User: The target is an ASCH domain-containing protein, with this sequence: MKALSIRQPWAWLIVRPDLTGEARSAAIAAGVLKDIENRSWPTKFRGRVLVHASKSMTRAEYEDAQDPLWSRGGPTIELPPFDQLQRGGIVGAVTITACIAPADRISKWHVDGAYGFRLVDARPVPFVECKGALQFFDVPPDVAAQLRQMHELGAIA

The starting minibinder is: QSLEDLEEQLEEMREMMEEMREEMARRMEEGDDDDDDEEAFEALEDFFEDLMFEYRKLLREYLAAQ

Predicted structure:
Amino acid sequence: MKALSIRQPWAWLIVRPDLTGEARSAAIAAGVLKDIENRSWPTKFRGRVLVHASKSMTRAEYEDAQDPLWSRGGPTIELPPFDQLQRGGIVGAVTITACIAPADRISKWHVDGAYGFRLVDARPVPFVECKGALQFFDVPPDVAAQLRQMHELGAIA
Amino acid sequence: QSLEDLEEQLEEMREMMEEMREEMARRMEEGDDDDDDEEAFEALEDFFEDLMFEYRKLLREYLAAQ
Repeated sequence: MKALSIRQPWAWLIVRPDLTGEARSAAIAAGVLKDIENRSWPTKFRGRVLVHASKSMTRAEYEDAQDPLWSRGGPTIELPPFDQLQRGGIVGAVTITACIAPADRISKWHVDGAYGFRLVDARPVPFVECKGALQFFDVPPDVAAQLRQMHELGAIA
Repeated sequence: QSLEDLEEQLEEMREMMEEMREEMARRMEEGDDDDDDEEAFEALEDFFEDLMFEYRKLLREYLAAQ
């Protein structure tokens, strides 16, 4: 199973575990979920990837994600409390469908000057503690076994 | 700060991000897996995160000044 480490609160903005049922379907249709992962490096990877929430987060990063710049054209961003954002483990899964060059950016989530990985079909996953690594990495066998068991029991899609 | 100064600063930051992308591409082409290369790659990723953070702050100032 491949994973990608993403800093909070950005991982939460991708996964949005607060949105369920019809509210989630409406939010997806309205483009509410963060749909770009910004990187300095390109990728040919396409497909399903686990979202790993990085271990560190600063107050400045948390406040930045609530900046009105990100809410332009949409609803105000209301993050969970700082100490309730899950970190240092798997929090979801998402599909990478494209790697968008800096010159081709369109999404408000795509930072000028970065490559943007296009994200669709984000789903929350019950938290599984896991160390992060650089770029795309394989999760440890024990983590993979936990995730497969969750999927077989219907706890995740 | 004038709008012209903010525009110049935003362009300078975009140029720094381009330089970082080129450096990352060079390191990925070399494909060296030793510990020094991993530490360097991580440091460049951290620096790029810092650049993106500062770019967003500067962009907010620019948009507020319009």

What is the site like?

Expert: It combines exposed hydrophobic target residues, including W41, W70 and L134, with charged ones such as R39, D64, D67 and D112. The binder lays two helices across it. All structures and binding effects here are computed, and none is measured.

User: How does binding shift, if at all, with binder mutations R14->V and L59->N?

Expert: It is predicted to shift sharply downward. On the first helix, valine still touches target D112 but cannot keep arginine's salt bridge. On the second, asparagine only grazes target L69, where leucine packed. Binder R21 also loses its hydrogen bond to target G113's backbone.

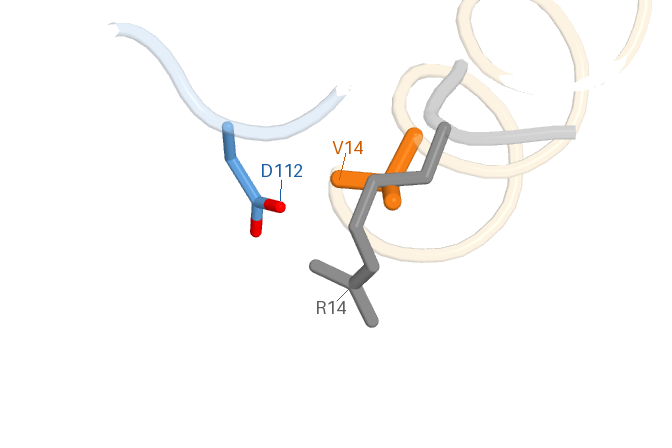
R14->V beside target D112, with the old side chain gray, the new one orange and target residues blue. Dashes in these pictures mark polar contacts in a single prediction; the description keeps to bonds found in a majority of the models.

User: Do E49->T and R56->Y favour binding or disfavour it?

Expert: They strongly disfavour it in the prediction. Threonine gives up contact with target R7. Tyrosine lies against target L69 and W70, but loses arginine's contact with W10 and salt bridge to D64, suggesting that charge matters here.

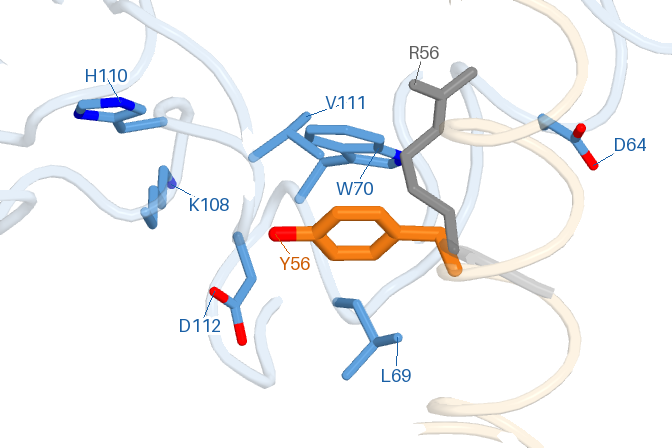
R56->Y with nearby target residues, including D64, L69 and W70.

User: Do E45->Q and F53->A reduce the binder's hold?

Expert: Yes, the predicted hold is greatly reduced, and no reliable pose emerges. Glutamine removes the charge that paired with target R39, and alanine removes the ring resting on target A60 and D64. Either could be responsible.

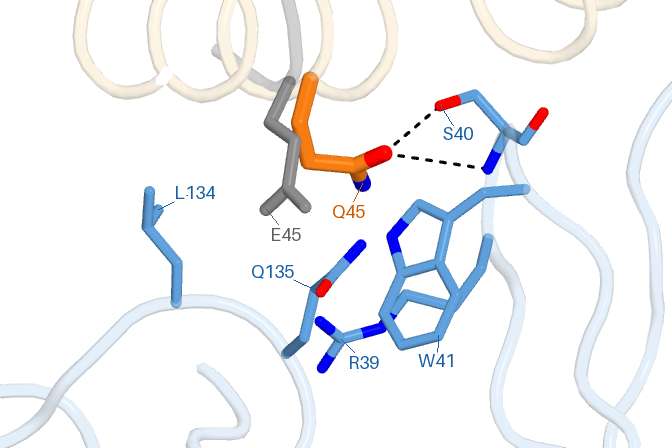
E45->Q near target R39, S40 and W41.

User: How does binding shift with L59->R and L63->M?

Expert: Predicted binding falls steeply. Binder L59 rested against target L69, while L63 brushed target L69 and R72. Neither replacement keeps a steady contact, and binder E45 loses its salt bridge to target R39.

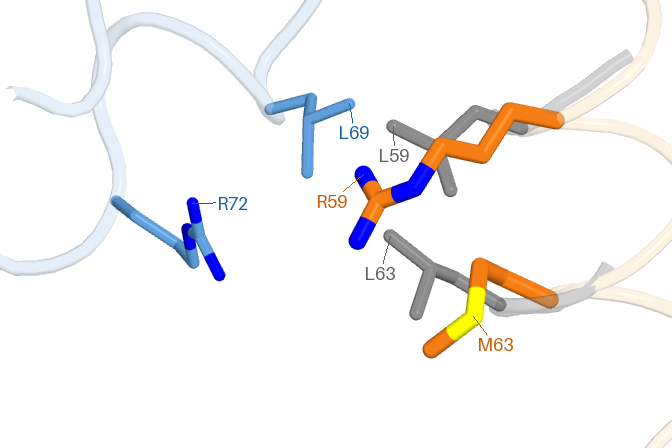
L59->R and L63->M beside target L69 and R72.

User: Do M17->K and F41->Y favour binding?

Expert: They are predicted to disfavour it heavily, leaving the candidate's placement uncertain. Methionine lay against target G113, and phenylalanine against target W41, L134 and Q135. An added charge or hydroxyl may suit those close contacts poorly.

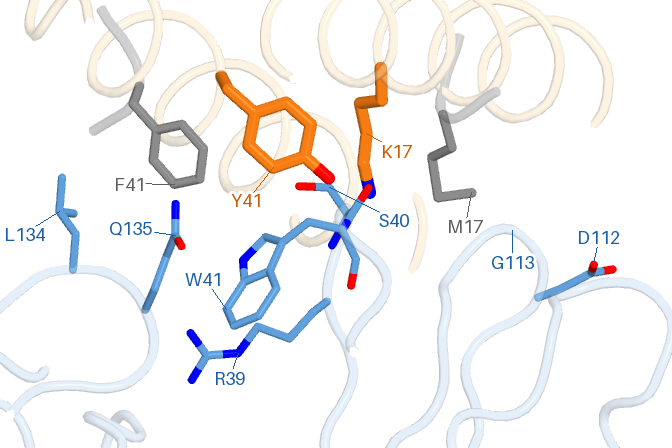
M17->K and F41->Y laid onto the earlier pose, near target W41, G113 and L134.

User: Do F48->V, E49->N, M52->I and R56->M loosen the hold?

Expert: Yes, the modelled hold is far weaker, with no dependable pose. Binder F48 covered target R39, S40 and A114, while E49 met target R7 and M52 met target N38 and V111. Shorter side chains may not reach these partners, and methionine cannot replace R56's salt bridge.

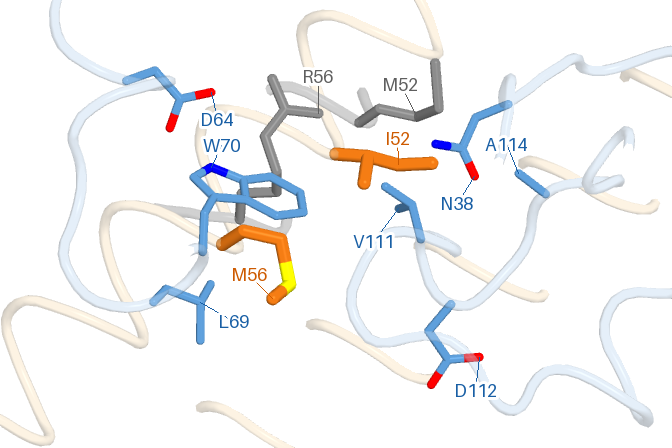
M52->I and R56->M laid onto the earlier pose, near target N38, D64, W70 and V111.

User: Which way does binding move with M24->T, M28->Y, F41->H and R56->M?

Expert: Far downward, by prediction. The first three positions all touched target W41, and now only T24 does. M56 finds hydrophobic partners in target L69, W70 and V111 but cannot pair with D64. Binder E49 gains a salt bridge to target R7, while binder E45 loses its own.

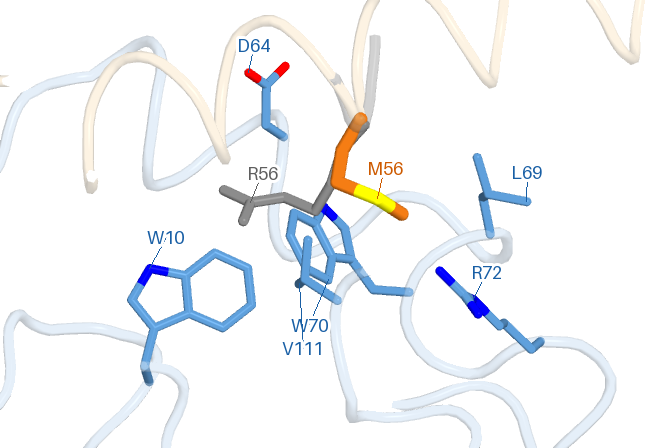
R56->M among target D64, L69, W70 and V111.

User: Do A25->L, E42->R, F53->L and L59->N favour binding or disfavour it?

Expert: They favour predicted binding, and this candidate becomes the running best, carrying all four forward. L25 reaches target P42, which alanine did not. R42 keeps contact with target L134, and L53 with target A60 and D64, while N59 lets go of target L69. The new hydrophobic contact with proline is a plausible benefit, but no mutation is tested alone.

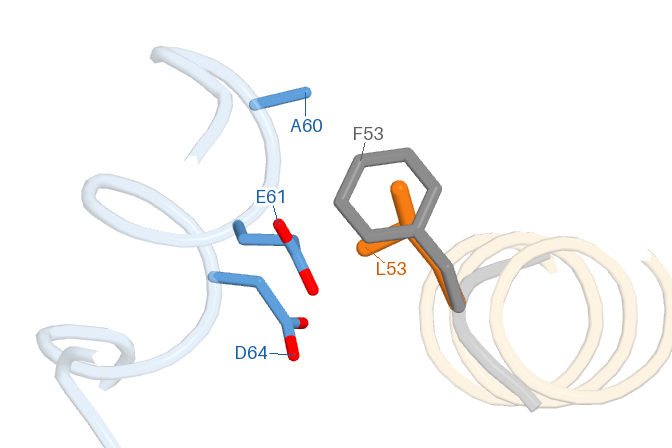
F53->L beside target A60, E61 and D64.

User: On that running best, do M24->G and F41->Y reduce the hold?

Expert: Yes, a large reduction is predicted. Glycine has no side chain to cover target S40 and W41 as methionine did. Tyrosine merely grazes target L134, losing phenylalanine's contacts with W41 and Q135. Both mutations thus take packing away from the same tryptophan.

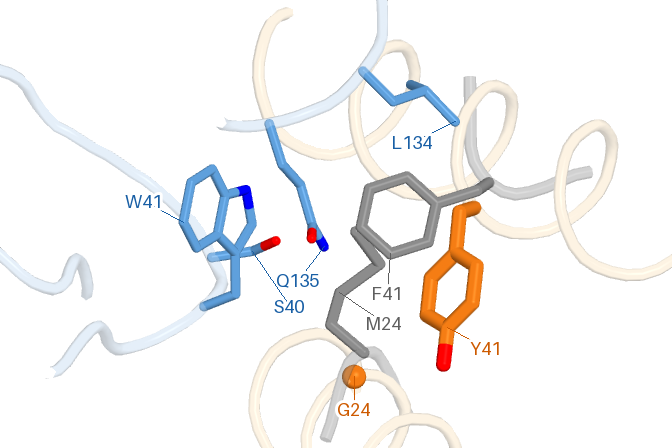
M24->G and F41->Y around target S40, W41, L134 and Q135.

User: How does binding shift with R21->K, M24->L, F41->M and R60->L?

Expert: It drops sharply in the prediction, without a trustworthy pose. Binder R21 lay against target S40, P102 and Y115 and hydrogen-bonded to G113, an arrangement lysine may not reproduce. L60 cannot keep arginine's salt bridges to target D64 and D67, and the other mutations reshape two partners of target W41.

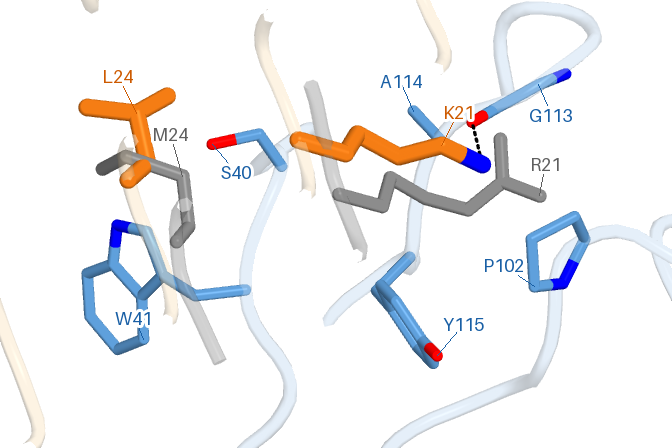
R21->K and M24->L near target W41, P102, G113 and Y115.

User: Do E45->L and R56->K favour binding?

Expert: They strongly disfavour computed binding, and the pose is unresolved. Leucine can make neither glutamate's salt bridge to target R39 nor its hydrogen bond to target W41. Lysine stays positive but lacks arginine's flat end group, which may suit target W10 and W70.

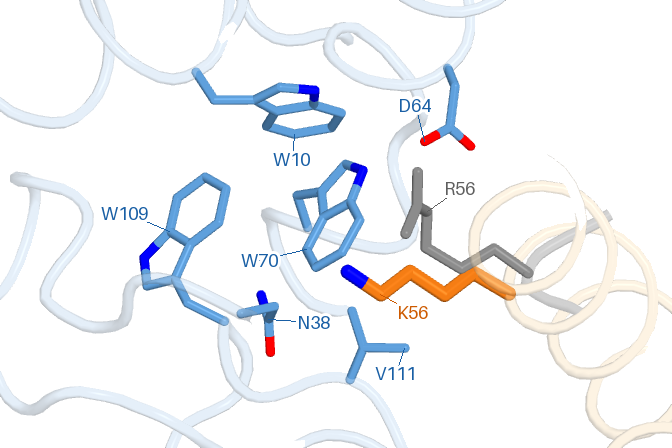
R56->K laid onto the earlier pose, near target W10, D64 and W70.

User: Do R21->A and E38->G weaken the hold?

Expert: Yes, it is expected to be far weaker, with no convincing placement. Alanine cannot donate R21's side-chain hydrogen bond to target G113. Glycine removes the side chain touching target L134 and may also loosen the second helix.

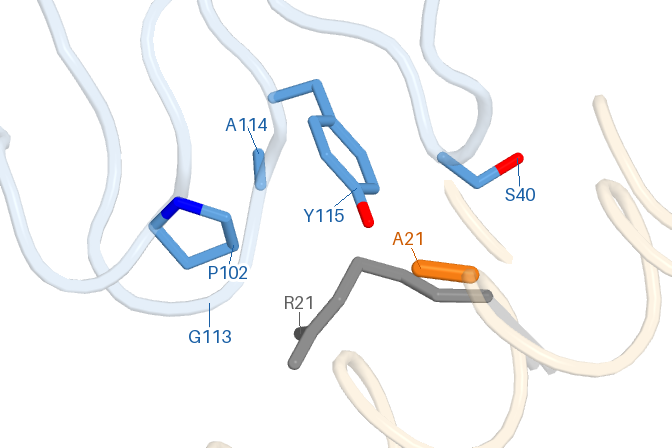
R21->A near target S40, P102, G113 and Y115.

User: Does binding shift with S2->T, D37->G, E38->K and E45->D?

Expert: Predicted binding stays about the same, so the running best stands. Binder positions 2 and 37 make no lasting contact before or after, and position 38 still touches target L134. The shorter D45 keeps the hydrogen bond to target W41 but loses the salt bridge to R39. That bridge may be dispensable, or another mutation may compensate.

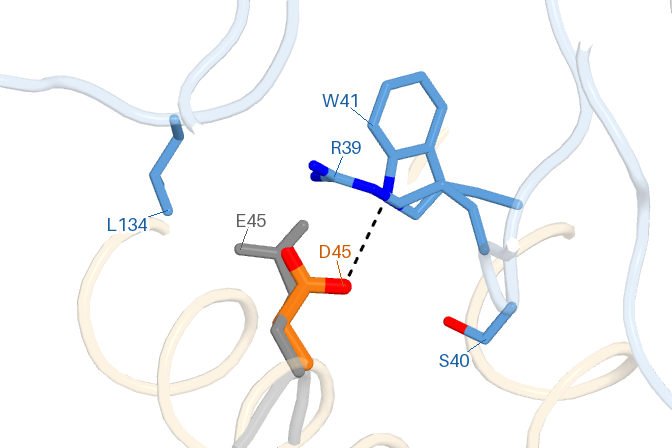
E45->D beside target R39, S40, W41 and L134.

User: Do R21->W and F41->H favour binding or disfavour it?

Expert: They greatly disfavour it in the model, which gives no reliable pose. Tryptophan may fit poorly where arginine met target P102, G113 and Y115. Histidine is smaller and more polar than phenylalanine, so it probably suits target W41 and L134 less well.

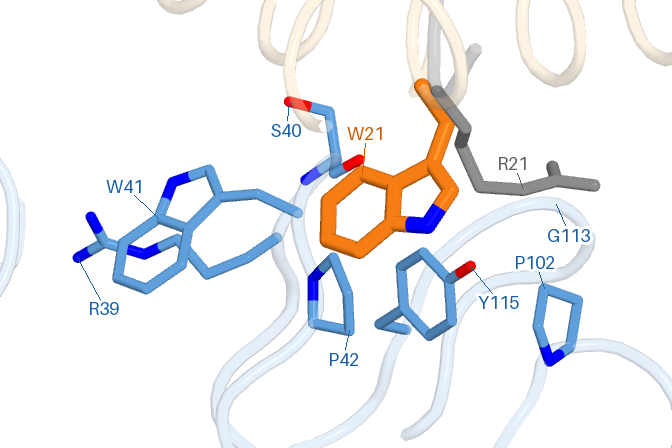
R21->W laid onto the earlier pose, near target S40, P102, G113 and Y115.

User: Do E45->I and F48->H reduce the hold?

Expert: Yes, the predicted loss is large, and the binder's position becomes uncertain. Isoleucine offers no polar group to target R39 or W41, while histidine puts a polar ring where phenylalanine covered target R39, S40 and A114.

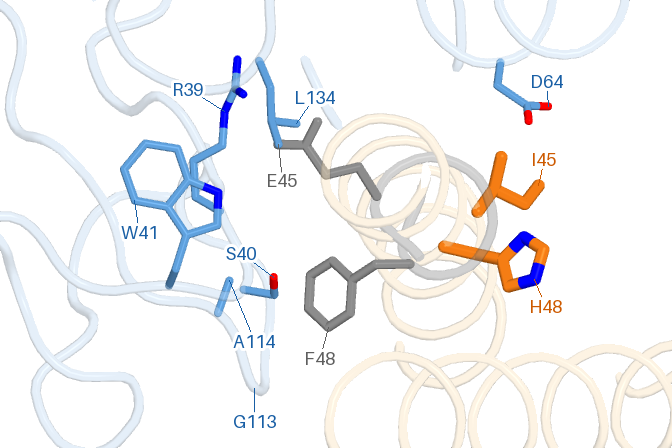
E45->I and F48->H near target R39, S40, W41 and A114.

User: How does binding shift with R14->K, F41->W, F48->N and E49->Q?

Expert: It shifts downward in the prediction. Lysine preserves the salt bridge to target D112, and tryptophan keeps phenylalanine's partners. Q49 still touches target R7 and adds a hydrogen bond to target N38's backbone. However, N48 hydrogen-bonds to target S40 while abandoning R39 and A114, and binder M28 leaves target W41. The lost packing may outweigh the new bonds.

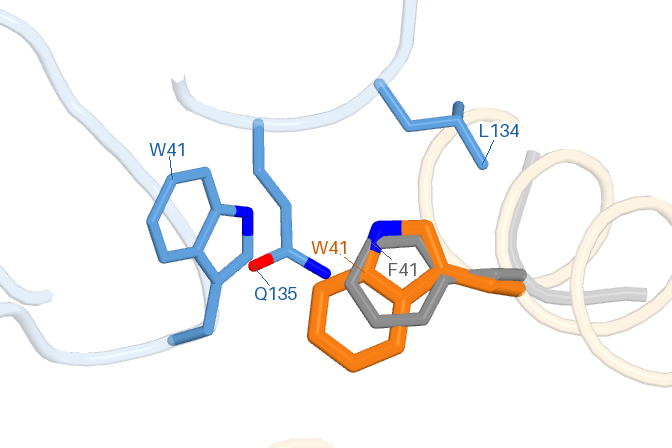
Binder F41->W beside target W41, L134 and Q135.

User: Do R27->V and E38->K favour binding or disfavour it?

Expert: They are predicted to favour it, and both join the running best. Position 27 has no steady target contact with either side chain, and lysine touches target L134 as glutamate did. The contacts do not explain this gain.

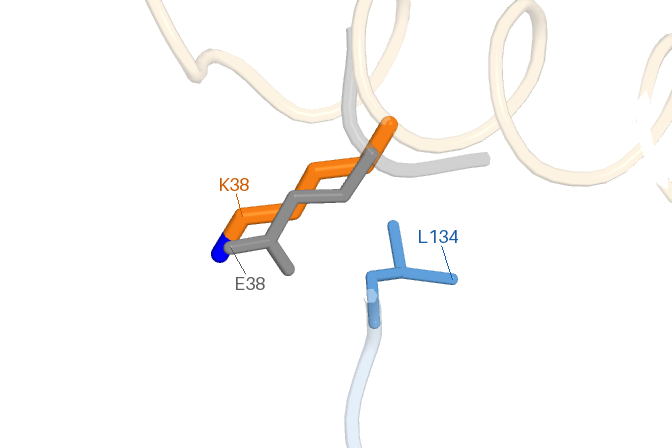
E38->K beside target L134.

User: Which candidate is best overall?

Expert: The one carrying A25->L, R27->V, E38->K, E42->R, F53->L and L59->N. It is predicted to bind far better than the start, with a confidently modelled interface.

Its sequence is: QSLEDLEEQLEEMREMMEEMREEMLRVMEEGDDDDDDKEAFRALEDFFEDLMLEYRKLNREYLAAQ

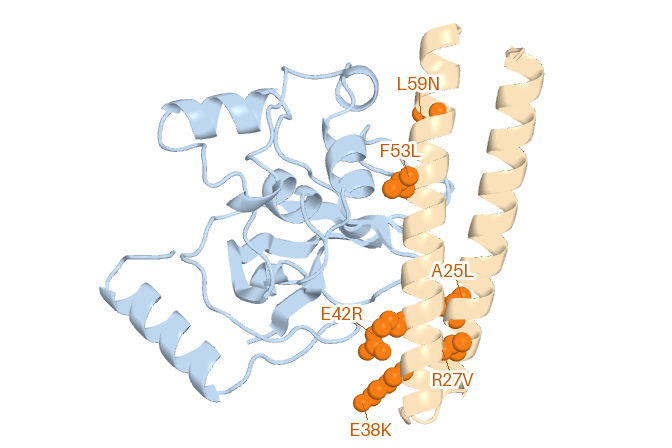
The whole final complex, with the target pale blue, the binder pale orange and side chains that differ from the start as orange spheres.

User: What does this target want from a binder?

Expert: The predictions favour hydrophobic cover for target W41 from binder M24, M28 and F41, with L25 against target P42, F48 over target R39 and A114, and M52 against target V111. They also favour positive side chains facing the target's acids: binder R14 at D112, R56 at D64, and R60 at D64 and D67. Hydrogen bonds run from binder R21 to target G113, Y55 to target D112, and an acid at position 45 to target W41.

Because the mutations come in groups, advice on single positions is inferred. Still, the predictions argue against replacing binder R21 or R56, shrinking M24 or F48, putting tyrosine or histidine at position 41, or removing the acid at position 45.